Student: The target is a 2Fe-2S ferredoxin-type domain-containing protein from Bacteria, and the binder is a nanobody. What are the two sequences?

Tutor: Residues are numbered sequentially along each chain shown.
Target sequence: MPIVTLMPSGRFIEVPSGTLLFDAACRAGLPVASSCSAEAVCGKCVMKIQSGMEKLSAPTEHEKRLLLRDKREASERISCMVRLYGDCTVSTSYW
Starting binder sequence: QVQLQESGGGVVGPGGSLRLACAFSGRLDSMKRLAWFRQTPGEERDFVAAIRPSSSSRSYGDFVEGRFTITRDNAKNTVNLQMNFLKPEDTADYYCAALKRSGPVVGWLYWGQGTQVTVSS

In silico complex, binder last:
Amino acid sequence: MPIVTLMPSGRFIEVPSGTLLFDAACRAGLPVASSCSAEAVCGKCVMKIQSGMEKLSAPTEHEKRLLLRDKREASERISCMVRLYGDCTVSTSYW
Amino acid sequence: QVQLQESGGGVVGPGGSLRLACAFSGRLDSMKRLAWFRQTPGEERDFVAAIRPSSSSRSYGDFVEGRFTITRDNAKNTVNLQMNFLKPEDTADYYCAALKRSGPVVGWLYWGQGTQVTVSS
């Protein structure tokens, strides 16, 4: 099972392969910013990928547009549009 | 309870090398994942490297750029971080962290005390 490490808190969770990154963080008991309840509209559930980007689903054109619109960095993903298939380390400033 | 102790930190010039070690109170094969993080004052801990002892699968933070290698030494019961081509921006406290093989599917990493690495001219 993939292990998601949530920084800076040092929380972790083991989840099935293909789990939505947003759901993994919520199941780990950490808050995730969202104005759209993970419906992929607002682009506010952004997380920085510290490692394991290659273990995540590729961004859709919709995700790419939101990331570009909000001028997000290459290391950032919109967690409600991302499925994870291996170990990763993710962070937000409010964890 | 897991006890972790880092060693090998110190002062080195740019382009230099250091080898960090993380010693464990338990056996390495009792760990699901072992990792190194680093922290500069006033900033959050950043991921450096991790290894799964069972498969020797390794991962690195993007800033590593092939300069660091995480390895395990079963004879010494340590996990080591070989750091080459060190830059001033690598100056930080380096922490070892561990996740036990047996345990809950959600929880907190066990952390060491840290070892200081300083890269200065």

Student: Where does the starting binder sit?

Tutor: Mostly on two target strands. The third binder loop, CDR3, runs beside the strand from Gly10 to Glu14: the backbones of binder Val105, Gly107 and Leu109 hydrogen-bond with those of target Glu14, Phe12 and Gly10. Nearby, binder Leu99 packs against target Ile3 and Phe12. The charged contacts come from binder Lys32, which pairs with target Glu14, and from binder Arg33 and Arg52, which both pair with target Asp87. Framework residues Phe37 and Trp111 lean on target Met7, while Phe47 covers target Gln50, Ser51 and Thr89. All of this, like every outcome below, comes from a structural model: plausible predictions, not laboratory measurements.

Student: Start with the mutation Gly107→Ala. What is at stake?

Tutor: Gly107 sits in CDR3 and shares a backbone hydrogen bond with target Phe12. The design is far inferior by the score, so the parent sequence is unchanged. The model no longer places the binder confidently at this site. Even a methyl group may be too much here, since glycine has no side chain to accommodate.

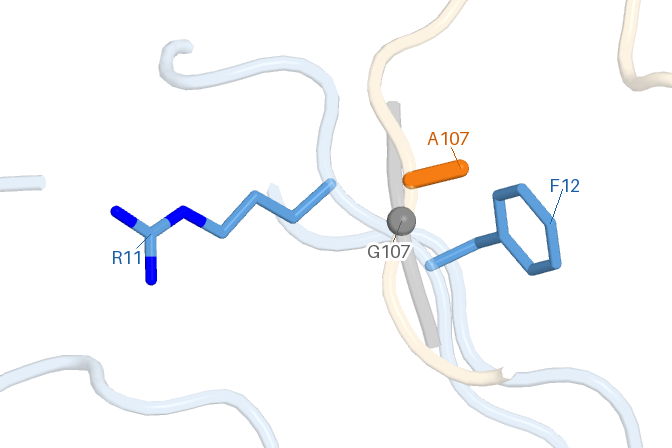
Gly107→Ala beside target Arg11 and Phe12, with the old side chain in gray, the new one in orange and the target's residues in blue. Each close-up shows one of several predicted models, with close polar atoms joined by dashes; the description keeps to bonds found in a majority of the models.

Student: Next, Trp108→Tyr, one position along.

Tutor: Trp108 packs on target Ser9, Gly10 and Arg11. The design is superior by the score and becomes the parent sequence. Tyr108 keeps only the Arg11 contact. Elsewhere, Lys32 moves from target Ile3 to Phe12, Phe37 reaches Thr89 and Arg101 pairs with Glu14, but Arg33 loses its hydrogen bond to Thr5 and Leu99 its packing on Ile3. With gains and losses this mixed, the contacts don't explain the improvement; they show only that a smaller aromatic ring is enough against Arg11.

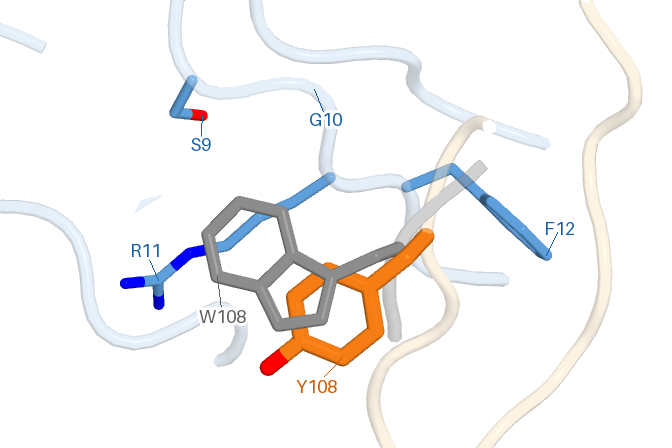
Trp108→Tyr near target Ser9, Gly10, Arg11 and Phe12.

Student: What about Leu99→Ala?

Tutor: In the parent sequence, Leu99 packs on target Phe12. The mutation leaves the design far inferior by the score, and the parent stays. No reliable placement survives. Alanine probably offers too little nonpolar surface to cover the phenylalanine.

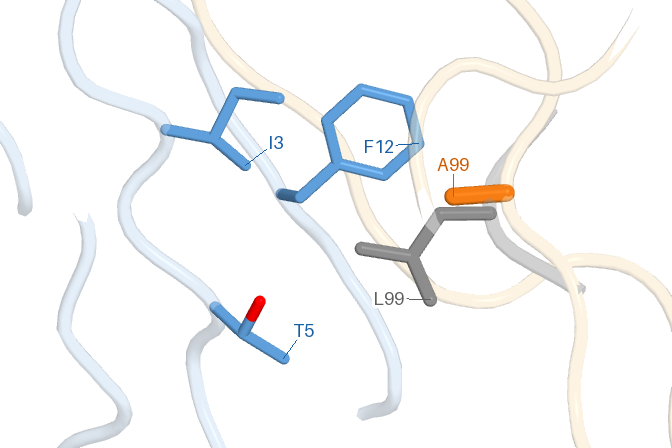
Leu99→Ala, laid onto the earlier design's pose, with target Ile3, Thr5 and Phe12.

Student: Now a pair: Arg101→Gln/Gly107→Ser.

Tutor: Arg101 forms a salt bridge with target Glu14, and Gly107 has its backbone bond with target Phe12. Together the mutations are far inferior by the score, so they are not carried forward. The model loses confidence in the whole arrangement. The pair can't be untangled, though Gly107→Ala alone already does similar damage, and glutamine gives up a positive charge facing Glu14.

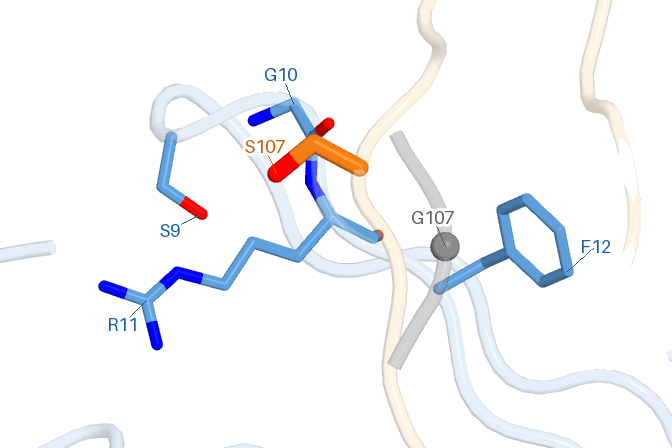
Gly107→Ser, laid onto the earlier design's pose, near target Ser9, Gly10, Arg11 and Phe12.

Student: Leu109→Gln swaps a nonpolar side chain for a polar one of similar length. What does Leu109 touch?

Tutor: Target Thr5, Gly10, Arg11 and Phe12, and its backbone bonds with that of Gly10. By the score the design is far inferior, and the parent sequence stands. The binder has no dependable position in the model. A likely reason is that the polar amide replaces nonpolar packing.

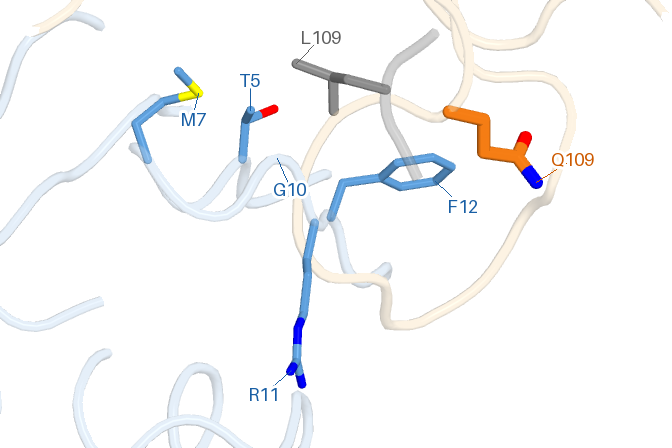
Leu109→Gln, laid onto the earlier design's pose, with target Thr5, Met7, Gly10, Arg11 and Phe12.

Student: And Lys100→Tyr?

Tutor: Lys100 makes only marginal contact with target Phe12. The design is level with the parent by the score, so the parent is kept. Tyr100 touches Phe12 just as lightly, which probably explains why so large a change in chemistry matters so little.

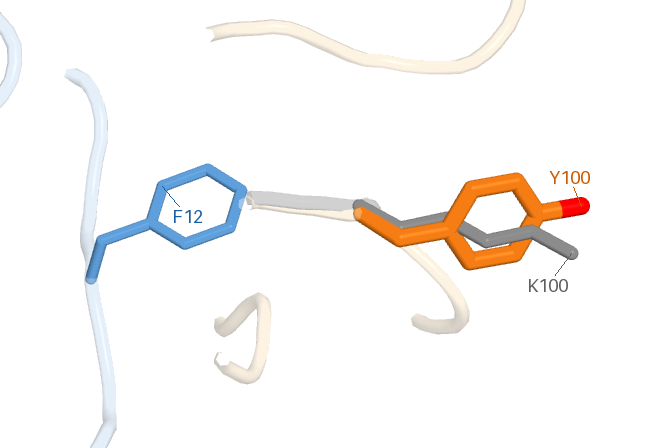
Lys100→Tyr near target Phe12.

Student: Back to position 109, this time Leu109→Gly.

Tutor: The old contacts are the same: packing on target Thr5, Gly10, Arg11 and Phe12, plus the backbone bond with Gly10. This design too is far inferior by the score and is dropped. Again the model finds no trustworthy placement. Glycine removes the side chain entirely, so the lost nonpolar packing is the likely cause.

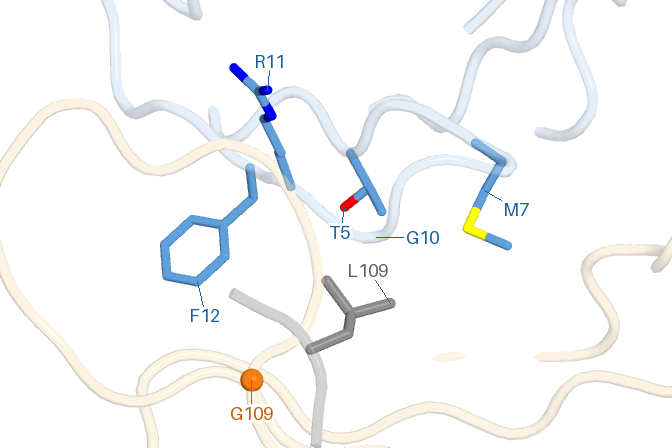
Leu109→Gly, laid onto the earlier design's pose, with target Thr5, Met7, Gly10, Arg11 and Phe12.

Student: Arg33→Lys keeps the charge. How does it fare?

Tutor: Arg33, in CDR1, packs on target Ile3 and Asp87 and forms a salt bridge with Asp87. With lysine the design is superior by the score and becomes the new parent sequence. Lys33 still packs on Ile3 and still pairs with Asp87. Keeping the positive charge explains why the contact survives, but not why lysine does better than arginine.

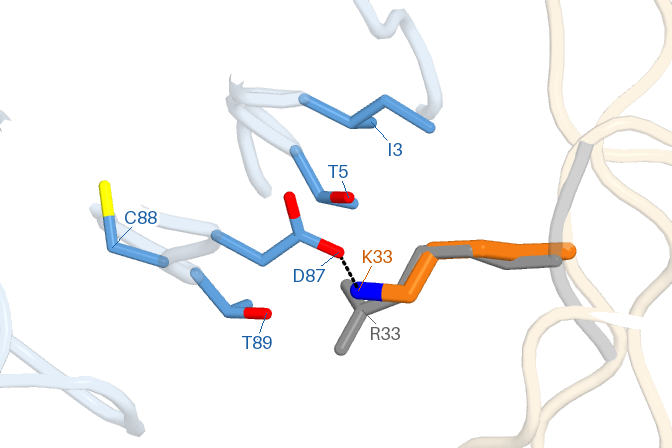
Arg33→Lys near target Ile3, Thr5, Asp87, Cys88 and Thr89.

Student: The neighbouring lysine next: Lys32→Met.

Tutor: Lys32 packs on target Phe12 and pairs with target Glu14. The design is on a par with the parent by the score, and the parent stays. Met32 gives up the salt bridge but packs on Ile3, Phe12 and Glu14. Perhaps the added nonpolar packing offsets the lost charge pair.

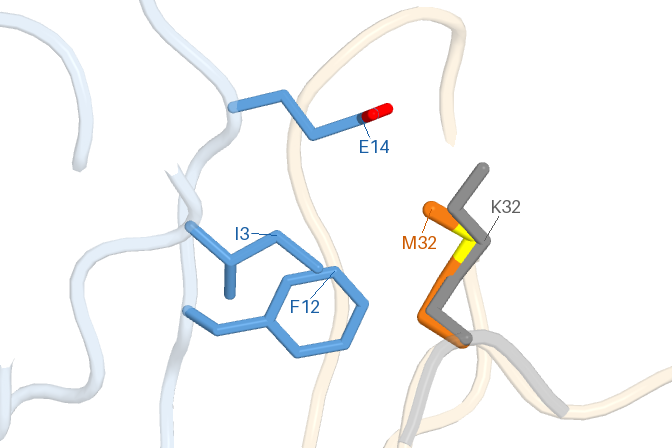
Lys32→Met near target Ile3, Phe12 and Glu14.

Student: Another pair: Pro53→Trp/Val105→Leu.

Tutor: Pro53, in CDR2, has no steady contact with the target, while Val105 packs on target Ile13. The double mutation is superior by the score and becomes the parent sequence. Trp53 still has no steady contact. Leu105 packs on Met1 and Glu14, with a backbone hydrogen bond to Glu14; Lys32 gains Ile3, and Leu109 loses Phe12. The longer leucine may reach more of the target, but neither mutation is tested alone, so the credit stays shared.

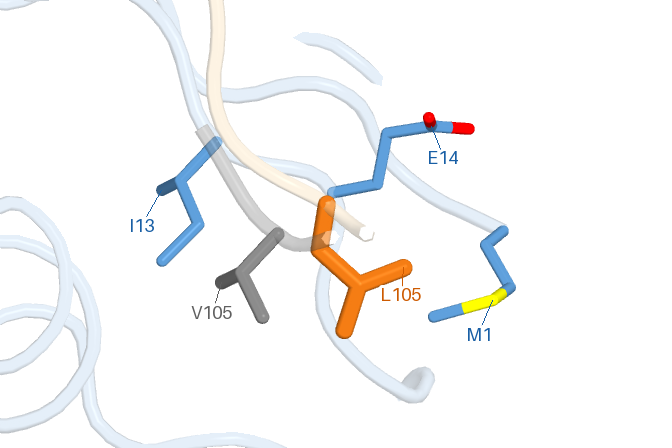
Val105→Leu near target Met1, Ile13 and Glu14.

Student: Then Leu99→Glu/Arg101→Gly.

Tutor: Leu99 packs on target Phe12, and Arg101 now only grazes Phe12 and Glu14. The design is far inferior by the score, leaving the parent in place. Its placement becomes unreliable. A negative charge against Phe12 is a plausible culprit, in line with Leu99→Ala, though the share due to Arg101→Gly is unknown.

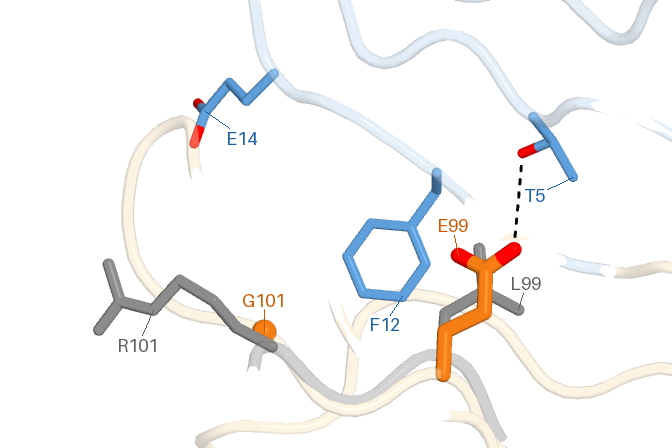
Leu99→Glu/Arg101→Gly near target Thr5, Phe12 and Glu14.

Student: Arg101→Ile/Gly107→Arg puts a large side chain at 107.

Tutor: Arg101 has its light contact with Phe12 and Glu14, and Gly107 its backbone bond with Phe12. The pair is far inferior by the score and is not adopted. Yet Ile101 packs on Phe12, and Arg107 does too while keeping the backbone bond. Meanwhile Phe37 loses Thr89, the backbone of Arg45 loses its hydrogen bond to Gln50, and Leu105 loses Met1. The bulk at 107 may disturb the fit elsewhere, but the two mutations can't be separated.

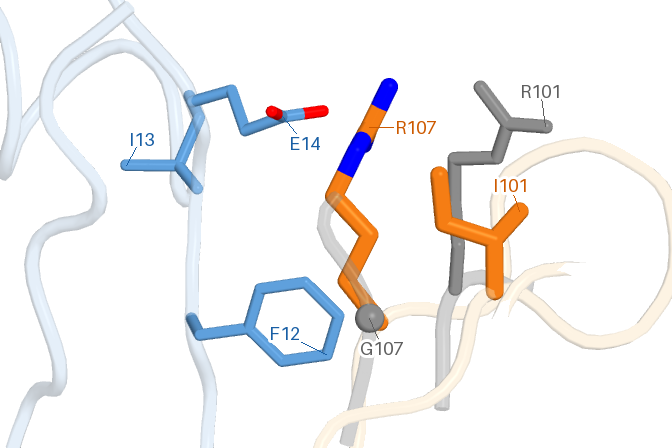
Arg101→Ile/Gly107→Arg near target Phe12, Ile13 and Glu14.

Student: Does Leu109→Gln behave differently in the newer parent sequence?

Tutor: Here Leu109 packs on target Thr5, Gly10 and Arg11 and keeps its backbone bond with Gly10. The design is once more far inferior by the score, and the parent holds. No confident arrangement remains. The same inference applies: a polar side chain is a poor substitute for nonpolar packing.

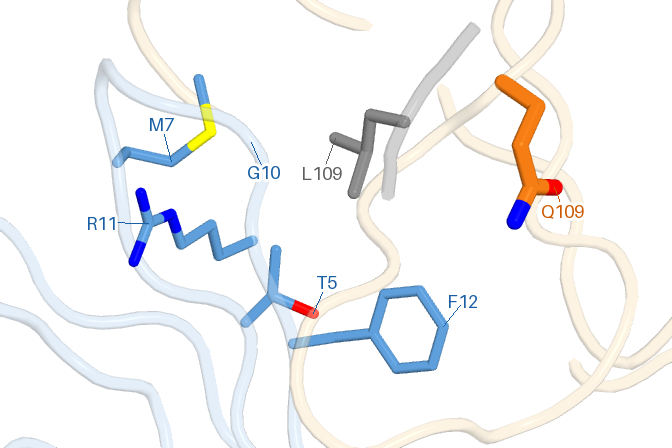
Leu109→Gln in the newer parent, with target Thr5, Met7, Gly10, Arg11 and Phe12.

Student: What do two aromatics do, in Arg101→Trp/Leu105→Tyr?

Tutor: Arg101 lightly touches Phe12 and Glu14; Leu105 packs on Met1 and Glu14 and has its backbone bond with Glu14. The design is inferior by the score, so the parent remains. Trp101 packs on Phe12 and Glu14, and Tyr105 keeps Met1 and the backbone bond but no longer packs on Glu14. Lys33 also loses Ile3, and Leu109 loses Arg11. The larger rings may displace those neighbours, though neither can be blamed singly.

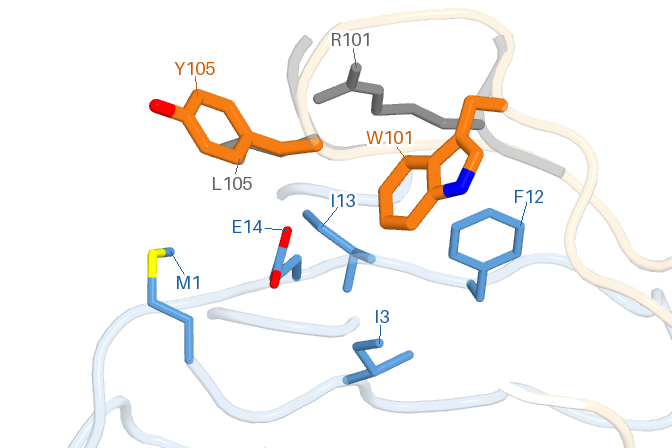
Arg101→Trp/Leu105→Tyr near target Met1, Ile3, Phe12, Ile13 and Glu14.

Student: Gly107→Asp, on its own?

Tutor: Gly107 contributes its backbone bond with target Phe12. The design is inferior by the score and goes no further. Asp107 keeps that bond and packs on Phe12, and Arg101 now pairs with Glu14. However, Phe37 loses Thr89 and the backbone of Arg45 loses Gln50. A charged side chain against Phe12 is probably a poor match.

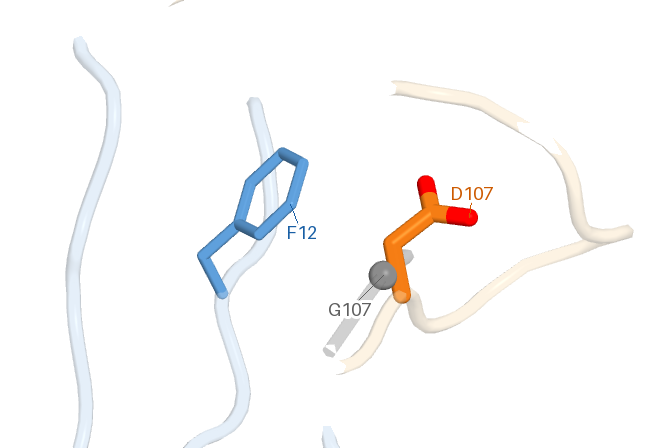
Gly107→Asp near target Phe12.

Student: And Lys33→Met, which removes a charge?

Tutor: Lys33 packs on target Ile3 and Asp87 and forms a salt bridge with Asp87. The design is far inferior by the score; the parent is retained. Met33 holds on to Ile3 but loses Asp87 altogether, and the salt bridge Arg101 gains with Glu14 doesn't make up for it. The missing positive charge opposite Asp87 is the likely reason.

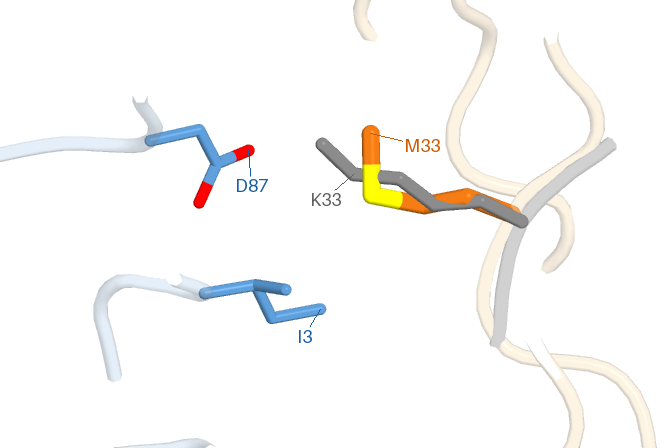
Lys33→Met near target Ile3 and Asp87.

Student: Ser56→Gly, in CDR2?

Tutor: Ser56 has no steady contact with the target. The design is equivalent to the parent by the score, and the parent is kept. Gly56 makes no steady contact either, which fits the lack of effect.

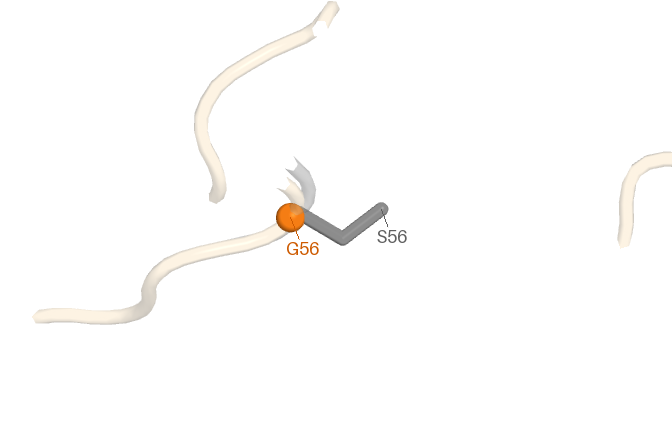
Ser56→Gly, with no target residue close enough to be drawn.

Student: Next, Leu105→Ile/Leu109→Lys.

Tutor: Leu105 packs on Met1 and Glu14, Leu109 on Thr5, Gly10 and Arg11, and both have backbone bonds with the target strand. The design is far inferior by the score and is rejected. The model can't place it with confidence. A charge at 109 may be as unwelcome as the other replacements there, but the part played by Ile105 can't be isolated.

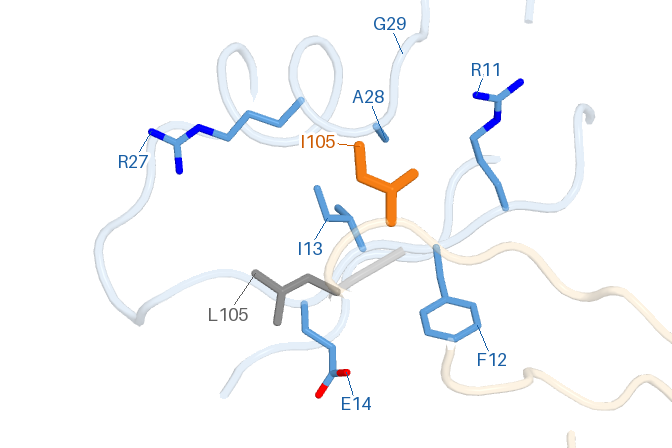
Leu105→Ile, laid onto the earlier design's pose, near target Arg11, Phe12, Ile13, Glu14, Arg27, Ala28 and Gly29.

Student: Which design ends up best?

Tutor: The parent sequence carrying Arg33→Lys, Pro53→Trp, Val105→Leu and Trp108→Tyr. It is far superior to the start by the score, and its predicted interface is confident.
Final binder sequence: QVQLQESGGGVVGPGGSLRLACAFSGRLDSMKKLAWFRQTPGEERDFVAAIRWSSSSRSYGDFVEGRFTITRDNAKNTVNLQMNFLKPEDTADYYCAALKRSGPLVGYLYWGQGTQVTVSS

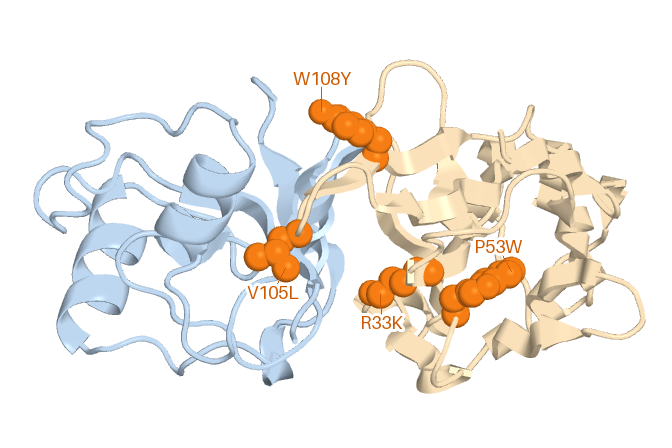
The whole final complex, with the target in pale blue, the binder in pale orange and the side chains that differ from the start as orange spheres.

Student: So what does this target want from a binder?

Tutor: The predictions favor a CDR3 that lies along the Gly10–Glu14 strand, with nonpolar side chains at two anchors: leucine at 99 against Phe12, and leucine at 109 over Thr5, Gly10 and Arg11. Shortening 109 or making it polar is best avoided, as is trimming 99 to alanine. Position 107 should stay glycine, because every replacement tried there scores worse, alone or in a pair. At 108, tyrosine is preferred to tryptophan. Position 33 needs a positive charge facing Asp87, with lysine favored over arginine, while position 32 accepts either lysine or methionine. Leucine at 105 looks promising, but its benefit is never separated from that of Trp53. Positions 100 and 56 tolerate the changes tried and offer little leverage. The role of Arg101 stays open, since it only ever changes alongside another residue.